The starting design is a minibinder of 94 residues built from helices, and the question throughout is which side chains help it hold its target, a short-chain dehydrogenase from bacteria. Enzymes of this family use a nicotinamide cofactor to move hydride to or from their substrates.

Target sequence: MDQCIVVTGASNGIGRAIANLFCEKNFPVVGIDLVAPKGKAKFQFMKADVSNKHELAKIGIAINAKNHSVLAVINNAAVQVEKGILETTEEEWDRVLSVNLKAIMLTTQSFFPFLKSGSSIVNLSSVHARATSKGMAAYVASKGAISALTRAMALELGEYGIRVNAINPGAVDTAMLQKGLARNASPGQALKKLQSSSPLNKLGSPNDIANLALFLVDPELAGNITGQEFYCDGGVTAKLASE

Starting design: SFEKKQVAELMKQLKKQFQIIKGNPDNVDEDEFDYFISYLEVVMKAFKKGDLDDETKEEMKELLRDIYDFLRDNKNFKDLSKDLLEELKEILND

Predicted complex (target, then binder):
């Protein structure tokens, strides 16, 4: 029975890097997204809204039809709303929480039939779970909640031999980051400020996150690691704000 | 292969989903039906491949028979589950 990797938000950015790395390691990969990946994808793309239980169940049926088990579920799909607490609408709040947080429960329930002892779940959180900025209230709430949910899932799924961990990226060089910089009045200065906020004086890469995910998924390497958060942020959250 | 502890949890969840489906036979919720089917298909696979004890296999067979009878006898589900009914019938005649 072949073991596949399920990656949500797989069409671009961090999710695509994770999906591609597992393909390079010769795993079958199911990549889930609302939007098809541009160019030729190495993984099997399946269109689904991760907040939709029915669409996830169809993916489970497809995995079962191939006689696959699931070695890992990588919960990377997320949406961001750039609004503060006084401006965020109920609809925006519900959408953010549904995609970023509820979807983790839904993928776990939908893919549990295919998980085995030695399988793992990796939840993409954010530095915003610990240290944040103004204007992202719903997103921040969702990422903080992922940290707590990761611990609960690890405790509950441990009896099945399933490990659950979170990765907390900082600023990662993606198309989404570049679009945000382009909206800034001084994009070049904004970029330099992001880079200098890290002791390593650079943005993270999607491959930095993908390599950490590969490590966490491997039961031979990470077999005693569960319920943990791993900041992959170039050291941004390690320093005092005055520095 | 399937571990006994995981099969026990799959059976528990399948029974729960079956009760939901039985409770609303005239108003088929496509999301609930697809969710029920995803668990049912894995339990069917576990039964067919099973290196499980005879007591567990008998409990699984009893549940699968109850599900088969319900889906066969209810118009709203019969057409939605035609291929599934044939597979269930094959399993139950073994």
């Amino acid at each position: 029975m072949d073991q596949c990797i399920v990656v949500t938000g797989a069409s671009n950015g961090i999710g695509r890097a994770i999906a591609n790395l597992f393909c390079e390691k010769n795993f079958p990969v199911v990549g889930i997204d609302l939007v098809a990946p541009k160019g030729k994808a190495k993984f099997q793309f399946m269109k689904a809204d991760v907040s939709n239980k029915h669409e996830l169940a169809k993916i489970g049926i497809a995995i079962n039809a191939k006689n696959h088990s699931v070695l890992a579920v990588i919960n990377n799909a997320a949406v961001q709303v750039e609004k503060g607490i006084l401006e965020t609408t109920e609809e925006e709040w519900d959408r953010v929480l549904s995609v970023n947080l509820k979807a983790i429960m839904l993928t776990t329930q939908s893919f549990f039939p295919f998980l085995k002892s030695g399988s793992s779940i990796v939840n993409l959180s954010s530095v915003h779970a610990r240290a944040t900025s103004k204007g992202m209230a719903a997103y921040v709430a969702s990422k903080g909640a992922i940290s707590a949910l990761t611990r609960a899932m690890a405790l509950e799924l441990g009896e099945y031999g399933i490990r659950v961990n979170a990765i907390n990226p900082g600023a990662v060089d993606t198309a989404m980051l570049q679009k945000g910089l382009a909206r800034n009045a001084s994009p070049g200065q904004a970029l330099k400020k992001l880079q200098s906020s890290s002791p390593l004086n650079k943005l993270g890469s999607p491959n930095d996150i993908a390599n950490l995910a590969l490590f966490l998924v491997d039961p031979e390497l990470a077999g005693n690691i569960t319920g943990q958060e791993f900041y992959c942020d170039g050291g941004v959250t390690a320093k005092l704000a005055s520095e | 292969s399937f571990e006994k502890k995981q099969v026990a949890e799959l059976m528990k969840q399948l029974k729960k989903q079956f009760q939901i489906i039985k409770g609303n036979p005239d108003n088929v919720d496509e999301d609930e039906f697809d969710y029920f089917i995803s668990y049912l298909e894995v339990v069917m696979k576990a039964f067919k491949k099973g290196d499980l004890d005879d007591e567990t296999k008998e409990e699984m067979k009893e549940l699968l028979r109850d599900i088969y009878d319900f889906l066969r006898d209810n118009k709203n589900f019969k057409d939605l589950s035609k291929d599934l009914l044939e597979e269930l019938k094959e399993i139950l005649n073994d």

How does this design sit on the enzyme? The model offers no placement that can be trusted, so its contacts cannot be described yet. Every structure and every verdict here, better or worse, is a computer's prediction that no experiment has checked. Each candidate is compared with the baseline, meaning the best design so far, and replaces it only if predicted to bind better.

Would you kindly say whether the candidate with Leu10 to Phe and Tyr35 to Trp looks like a gain or a loss for binding?

Result: Seemingly a loss, by prediction, so the baseline stays as it is. Binder residue 10 lies in the first helix and residue 35 in the second. Both changes add bulk: a flat ring replaces a branched chain at 10, and a larger ring system replaces tyrosine at 35. Neither design has a trustworthy placement, so the contacts cannot explain the loss or divide it between the two.

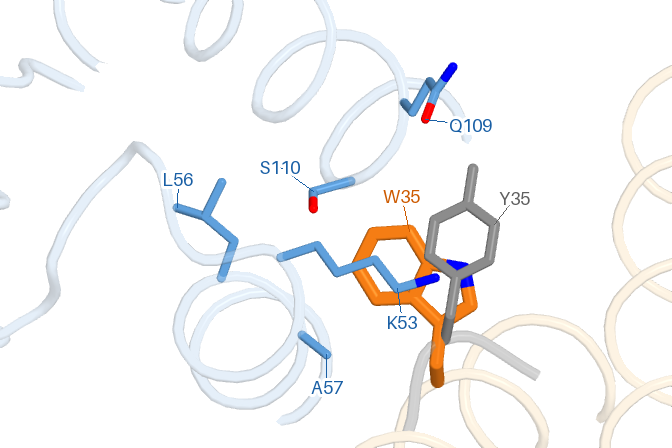
Close-up of binder Tyr35 to Trp, with the old side chain gray, the new one orange, and target residues Lys53, Leu56, Ala57, Gln109 and Ser110 blue. Dashes in these pictures mark polar contacts in a single prediction; the description keeps to bonds found in a majority of the models.

Give a call on Glu3 to Lys, Leu10 to Phe and Tyr35 to Ile together: keep, cut, or indifferent?

Result: Cut; predicted binding worsens, and the baseline is unchanged. In the first helix, Glu3 to Lys reverses a charge and Leu10 to Phe brings in a ring. In the second, Tyr35 to Ile removes both a ring and a hydroxyl, leaving a purely greasy side chain. The placement is again too uncertain to read contacts from, and three changes made together cannot be judged one by one.

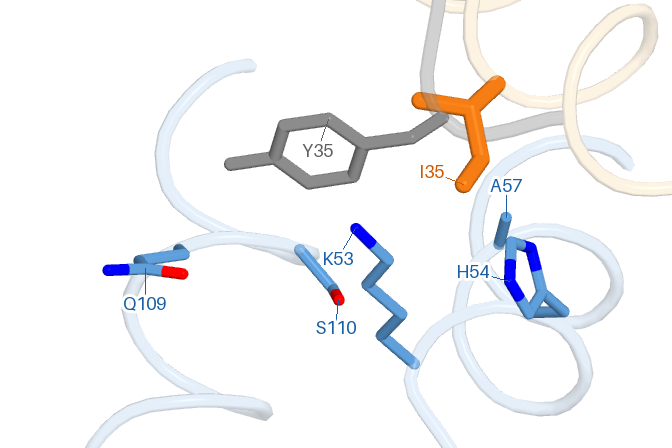
Close-up of binder Tyr35 to Ile, with target residues Lys53, His54, Ala57, Gln109 and Ser110.

Suppose someone swaps in Glu9 to Trp, Leu10 to Arg and Tyr35 to Phe. Is that an upgrade for binding?

Result: No, a predicted downgrade, and the baseline holds. Tyr35 to Phe is the mildest of these changes, since it keeps the ring and drops only the hydroxyl. The two in the first helix are more drastic: a charged residue becomes a large aromatic one at 9, and a greasy residue becomes a charged one at 10. With no reliable interface in either model, the blame cannot be assigned.

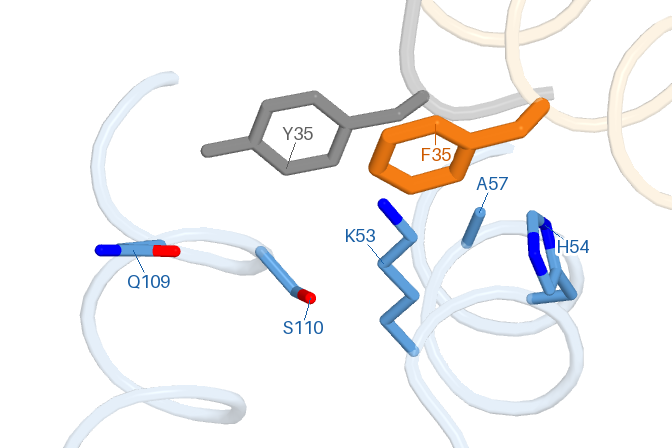
Close-up of binder Tyr35 to Phe, with target residues Lys53, His54, Ala57, Gln109 and Ser110.

Is the binder a worse binder after Glu86 to Lys than the baseline is?

Result: No, it is predicted to bind about the same, and the baseline is kept. Residue 86 is in the fourth helix, and the change turns a negative charge into a positive one. No dependable contact is seen before or after. A position away from the interface would behave this way, but the uncertain placement leaves that as a guess.

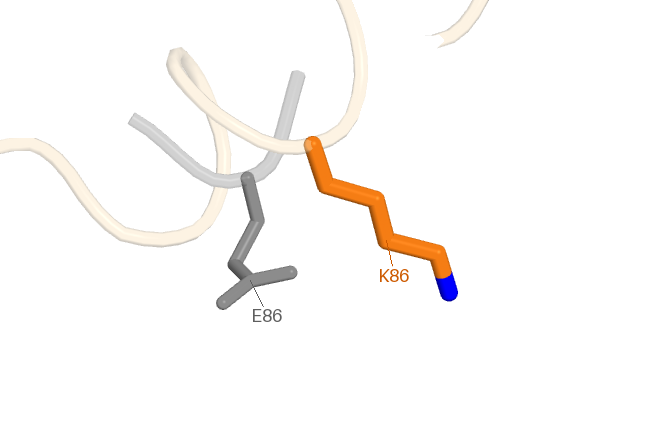
Close-up of binder Glu86 to Lys, where no target residue is close enough to be drawn.

Quick sanity check on Ser38 to Val: gain, loss, or wash?

Result: Gain, as predicted, and Val38 joins the baseline. The model now places the binder with enough confidence to describe this site. Val38, in the second helix, rests against the target's Ala57, Ile61, Pro113 and Phe114. The serine had no reliable placement, so its old contacts are unknown. A likely reason for the gain is that a greasy side chain suits this largely nonpolar patch better than a small polar one.

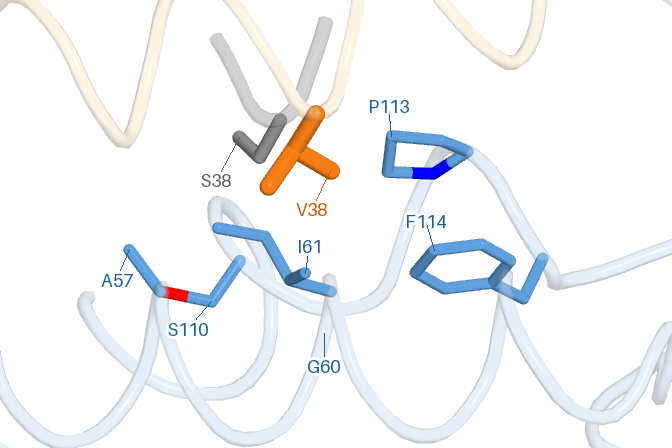
Close-up of binder Ser38 to Val, with target residues Ala57, Gly60, Ile61, Ser110, Pro113 and Phe114.

If there is time, could you check whether Glu3 to Lys gives the target a stronger partner than the baseline?

Result: No, a weaker one by prediction, so Glu3 stays. Near the start of the first helix, residue 3 makes only slight contact with the target's Ser117, whether it is glutamate or lysine. The differences lie beside it. Binder Phe2 gains contact with target Lys116, while binder Lys5 loses both its contact and its salt bridge with target Glu159. The added positive charge may disturb that pairing, though this is only an inference.

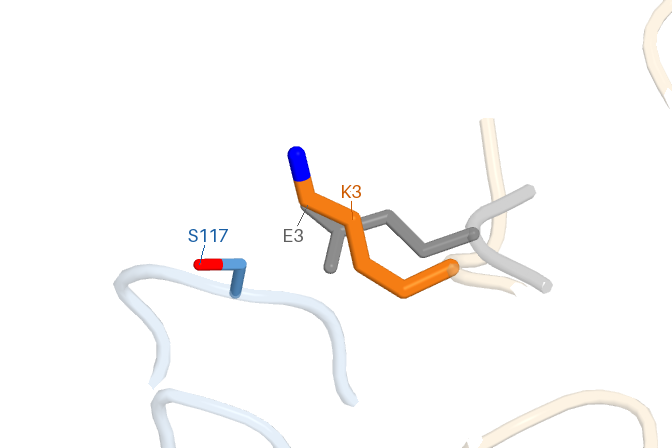
Close-up of binder Glu3 to Lys, with target residue Ser117.

Would you kindly say whether Glu30 to Asp with Glu32 to Pro is a gain or a loss for binding?

Result: Seemingly neither; a predicted wash, and the baseline stays. Both residues are in the second helix. Before the changes, Glu30 touches the target's His54 and Glu32 forms a salt bridge with its Lys53. Afterwards neither position has a steady contact. Binder Asp31 also loses a hydrogen bond to His54, and Asp34 loses its contact with Ile61. So many losses without a predicted penalty are not explained by the contacts; perhaps this edge contributes little.

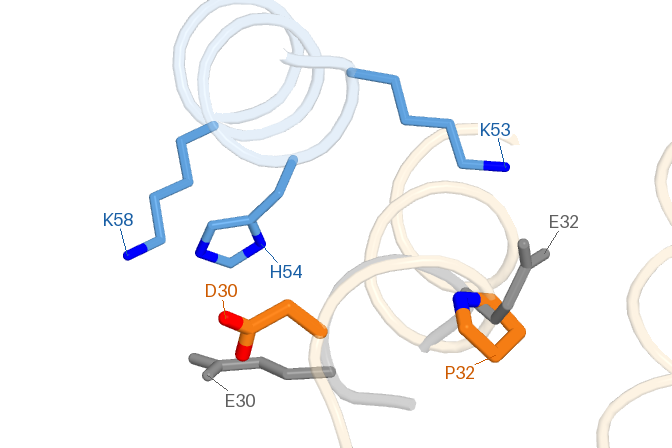
Close-up of binder Glu30 to Asp and Glu32 to Pro, with target residues Lys53, His54 and Lys58.

Give a call on Phe2 to His and Gln6 to His: keep, cut, or indifferent?

Result: Keep; predicted binding improves, and both histidines enter the baseline. Phe2 makes only slight contact with target Lys116. His2 instead hydrogen-bonds to Ser117 and lies against Ser117, Glu159, Tyr160 and Gly161. At position 6, the side chain keeps its hydrogen bonds to the backbone of Phe112 and Leu115 and adds contact with Pro113. Histidine is both aromatic and polar, which may suit this mixed surface. The salt bridge from binder Lys5 to Glu159 disappears, yet the candidate still improves. The two changes cannot be credited separately.

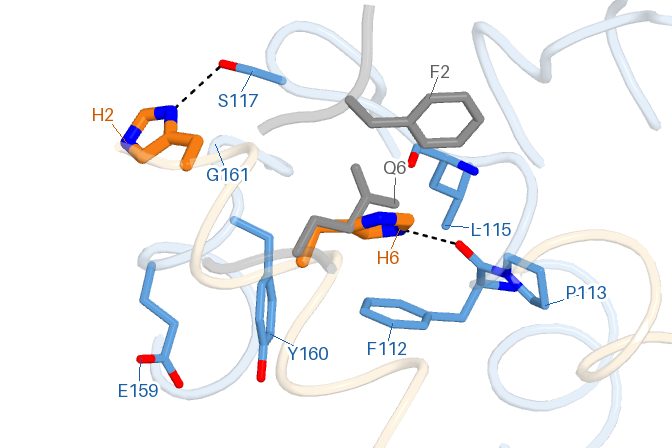
Close-up of binder Phe2 to His and Gln6 to His, with target residues Phe112, Pro113, Leu115, Ser117, Glu159, Tyr160 and Gly161.

Suppose someone swaps in Glu9 to Met, Gln13 to Met and Asp31 to Gly. Is that an upgrade for binding?

Result: Yes, a predicted upgrade, and all three are carried forward. In the first helix, Glu9 touches the target's Phe112 and Tyr160 and hydrogen-bonds to Tyr160; Met9 keeps the contacts without the bond. Met13 reaches Phe112, where Gln13 has no steady contact. In the second helix, Gly31 keeps only a faint touch on Lys53 and His54 in place of Asp31's contact with His54. Greasy methionines beside an aromatic ring may account for the gain, but the changes are not tested apart.

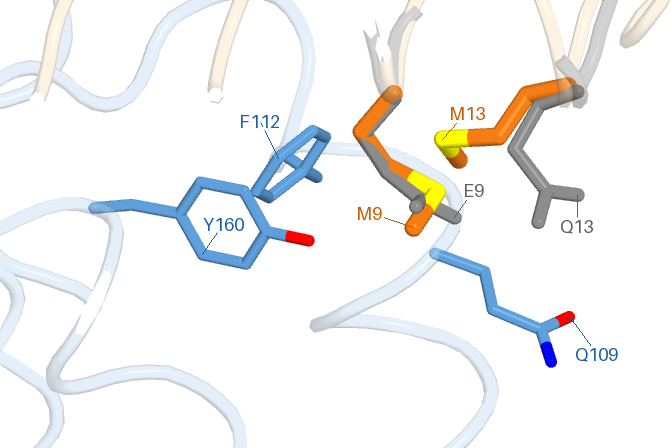
Close-up of binder Glu9 to Met and Gln13 to Met, with target residues Gln109, Phe112 and Tyr160.

Is the binder a worse binder after Tyr39 to Phe than the baseline is?

Result: No, it is predicted to bind about the same, so Tyr39 remains. This second-helix side chain hydrogen-bonds to the backbone of target Gln109 and rests on Pro113. Phenylalanine loses the bond but keeps the proline contact, and binder Tyr35 loses its contact with Gln109. The ring may matter more here than the hydroxyl, since only the ring is kept.

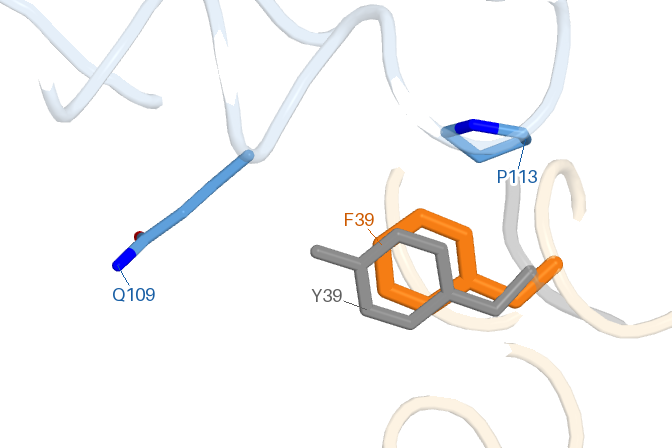
Close-up of binder Tyr39 to Phe, with target residues Gln109 and Pro113.

Quick sanity check on Glu32 to Gln: gain, loss, or wash?

Result: Wash, by prediction, and Glu32 stays. The change removes a negative charge from the second helix, and with it the salt bridge to target Lys53. Residue 32 now touches His54 and reaches it with a hydrogen bond from its own backbone, as does Gly31. Elsewhere, Met13 loses contact with Phe112 and Tyr35 with Ser110. The new links to His54 may offset the lost ones.

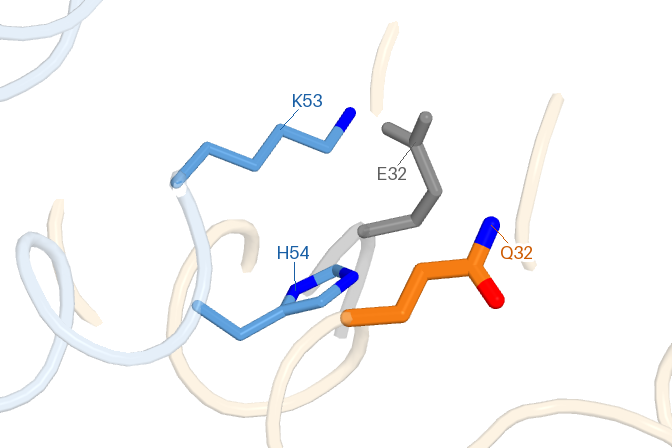
Close-up of binder Glu32 to Gln, with target residues Lys53 and His54.

If there is time, could you check whether Leu10 to Phe, now on its own, gives the target a stronger partner than the baseline?

Result: No, a weaker one by prediction, and Leu10 is retained. Leu10 lies against the target's Phe112 and Pro113, while Phe10 keeps only Phe112. This time the change stands alone, so the predicted loss belongs to it. The bulkier, flatter ring probably fits the space less well than leucine does.

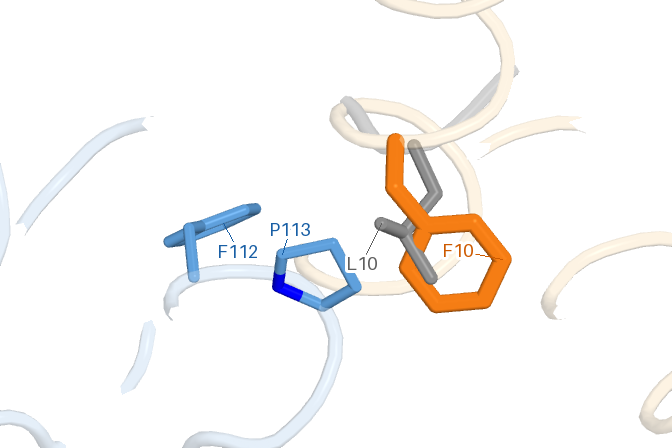
Close-up of binder Leu10 to Phe, with target residues Phe112 and Pro113.

Would you kindly say whether Asp34 to Pro with Tyr35 to Phe is a gain or a loss for binding?

Result: Seemingly neither; a predicted wash, and the baseline is unchanged. Asp34 hydrogen-bonds to target His54, whereas Pro34 only touches it. Phe35 keeps contact with Lys53, Ala57 and Gln109 but gives up both the contact and the hydrogen bond with Ser110. Binder Met13 also loses Phe112. The contacts suggest a loss that the prediction does not show, and one change may be masking the other.

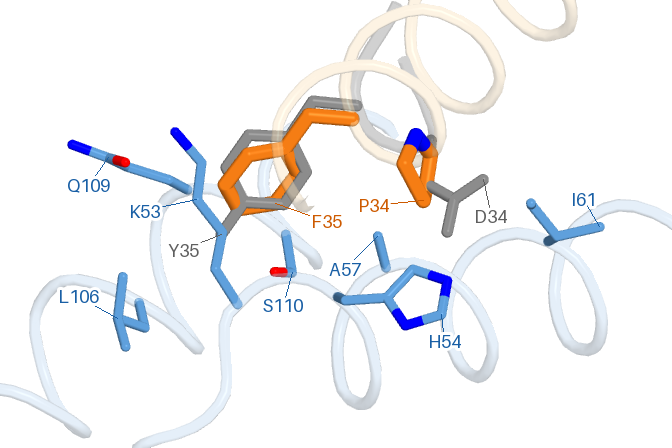
Close-up of binder Tyr35 to Phe and Asp34 to Pro, with target residues Lys53, His54, Ala57, Ile61, Leu106, Gln109 and Ser110.

Give a call on Val38 to Ile: keep, cut, or indifferent?

Result: Keep; predicted binding improves, and Ile38 replaces Val38 in the baseline. In this comparison valine touches the target's Ile61 and Phe114. Isoleucine, one carbon larger, touches both and also reaches Ala57, Gly60 and Pro113. Binder Asp34 gains contact with Ala57, while Met13 loses Phe112. The likeliest reason is simply that the larger greasy side chain covers more of the nonpolar patch.

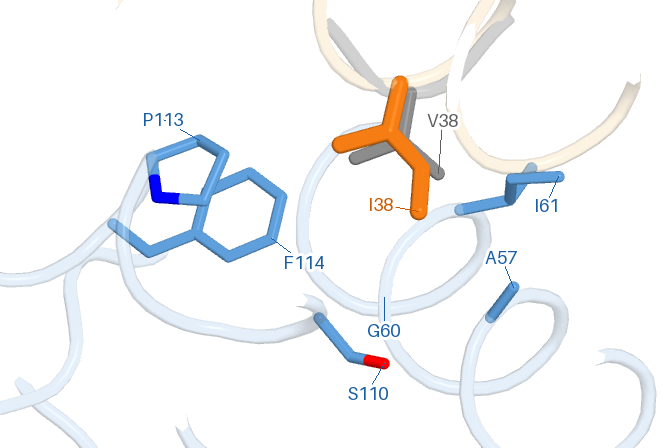
Close-up of binder Val38 to Ile, with target residues Ala57, Gly60, Ile61, Ser110, Pro113 and Phe114.

Suppose someone swaps in Glu41 to Ser. Is that an upgrade for binding?

Result: No, more of a predicted wash, so Glu41 stays. Glu41, in the second helix, forms a hydrogen bond with target Asn64. Serine is shorter and uncharged, and it scarcely reaches that asparagine. The lost bond carries no visible predicted cost, perhaps because this polar link adds little to the whole.

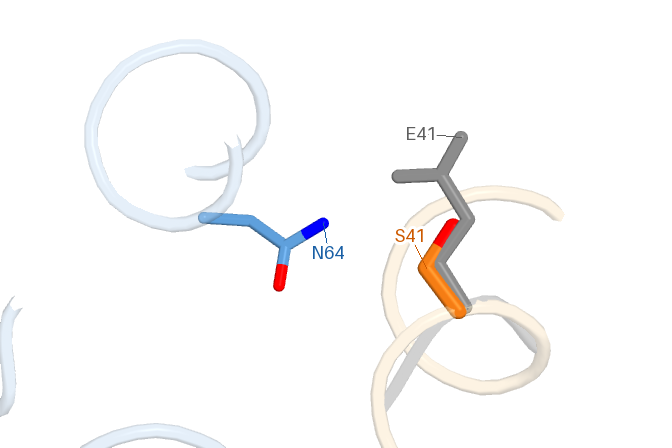
Close-up of binder Glu41 to Ser, with target residue Asn64.

Is the binder a worse binder after Asp34 to Asn than the baseline is?

Result: Yes, it is predicted to bind worse, and Asp34 is kept. Asparagine is nearly the same size as aspartate but has no charge. It still touches the target's Ala57 and Ile61, yet the hydrogen bond to His54 is gone. Binder Tyr35 also loses its hydrogen bond to the backbone of Leu106 and its contact with Gln109. These losses may explain the result, but lost charge alone is not a full account: uncharged proline at 34, paired with Phe35, comes out level.

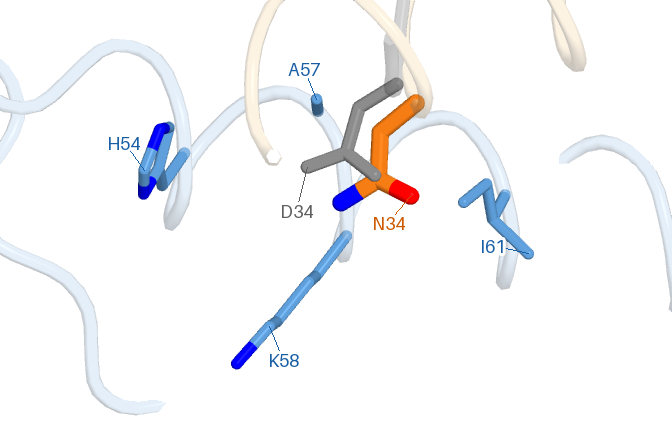
Close-up of binder Asp34 to Asn, with target residues His54, Ala57, Lys58 and Ile61.

Quick sanity check on Val42 to Ala: gain, loss, or wash?

Result: Wash, by prediction, and Val42 stays. Further along the second helix, Val42 lies against the target's Pro113 and Phe114. The smaller alanine keeps Pro113 and loses Phe114. Both side chains are nonpolar, and the retained proline contact may be enough here.

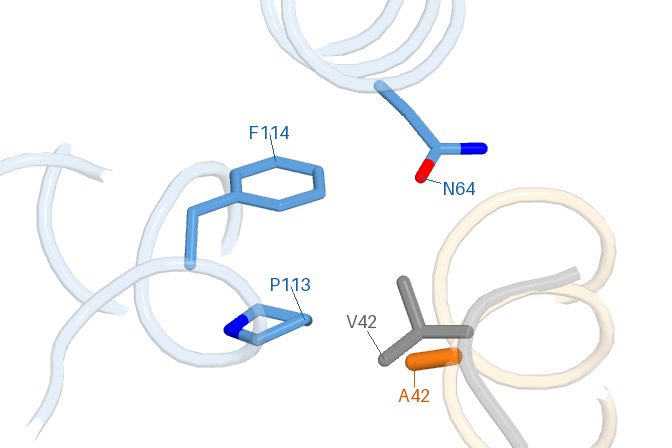
Close-up of binder Val42 to Ala, with target residues Asn64, Pro113 and Phe114.

If there is time, could you check whether Tyr35 to Glu gives the target a stronger partner than the baseline?

Result: No, a weaker one by prediction, and Tyr35 is retained. Tyr35 touches the target's Lys53, Ala57, Gln109 and Ser110, and hydrogen-bonds to Gln109, Ser110 and the backbone of Leu106. Glutamate only grazes Lys53, His54 and Ala57. Asp34 also loses its hydrogen bond to His54. New links appear, including a salt bridge from binder Glu30 to Lys58, but they do not make up the predicted loss. A charged chain without a ring probably cannot replace tyrosine's broad contact.

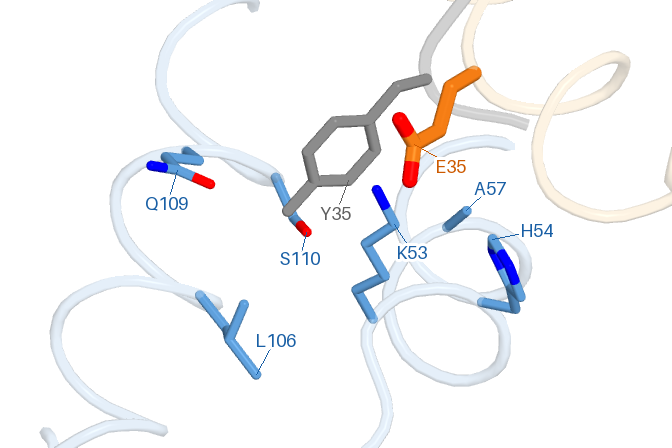
Close-up of binder Tyr35 to Glu, with target residues Lys53, His54, Ala57, Leu106, Gln109 and Ser110.

Which design comes out best overall? It is the baseline as it now stands, with Phe2 to His, Gln6 to His, Glu9 to Met, Gln13 to Met, Asp31 to Gly and Ser38 to Ile, the last reached by way of valine. It is predicted to bind far better than the starting design, and its modelled placement is now a confident one.

Final design: SHEKKHVAMLMKMLKKQFQIIKGNPDNVDEGEFDYFIIYLEVVMKAFKKGDLDDETKEEMKELLRDIYDFLRDNKNFKDLSKDLLEELKEILND

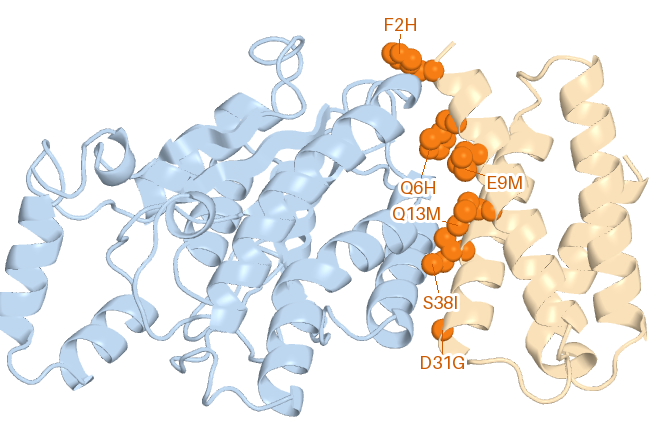
The whole final complex, with the target pale blue, the binder pale orange, and the side chains that differ from the start shown as orange spheres.

So what does this target want from a binder? The predictions favor two helices, each with its own task. The clearest lesson is at position 38 in the second helix, facing Ala57, Gly60, Ile61, Pro113 and Phe114: a greasy side chain is favored, with valine better than serine and isoleucine better than valine. Nearby, tyrosine is the safest choice at 35, where it combines ring contact with hydrogen bonds. Glutamate there is predicted to be worse on its own; the other replacements were tried only in company, and phenylalanine gave mixed results.

In the first helix, the predictions favor leucine at 10, against Phe112 and Pro113, over phenylalanine. Histidines at 2 and 6 and methionines at 9 and 13 belong to groups of changes that improve the prediction, so their separate worth is unknown. The contact from Met13 also comes and goes between models. At 3, glutamate is favored over lysine.

Polar links deserve more caution. Aspartate at 34 is favored over asparagine, but the level result with proline and Phe35 leaves its role unsettled. Losing the hydrogen bonds made by Tyr39 or Glu41, or the salt bridge from Glu32, brings no predicted penalty, and trimming Val42 to alanine is tolerated too. The predictions therefore favor filling the nonpolar patch first, keeping Tyr35 and Leu10, and avoiding a charge at 35 or extra bulk at 10.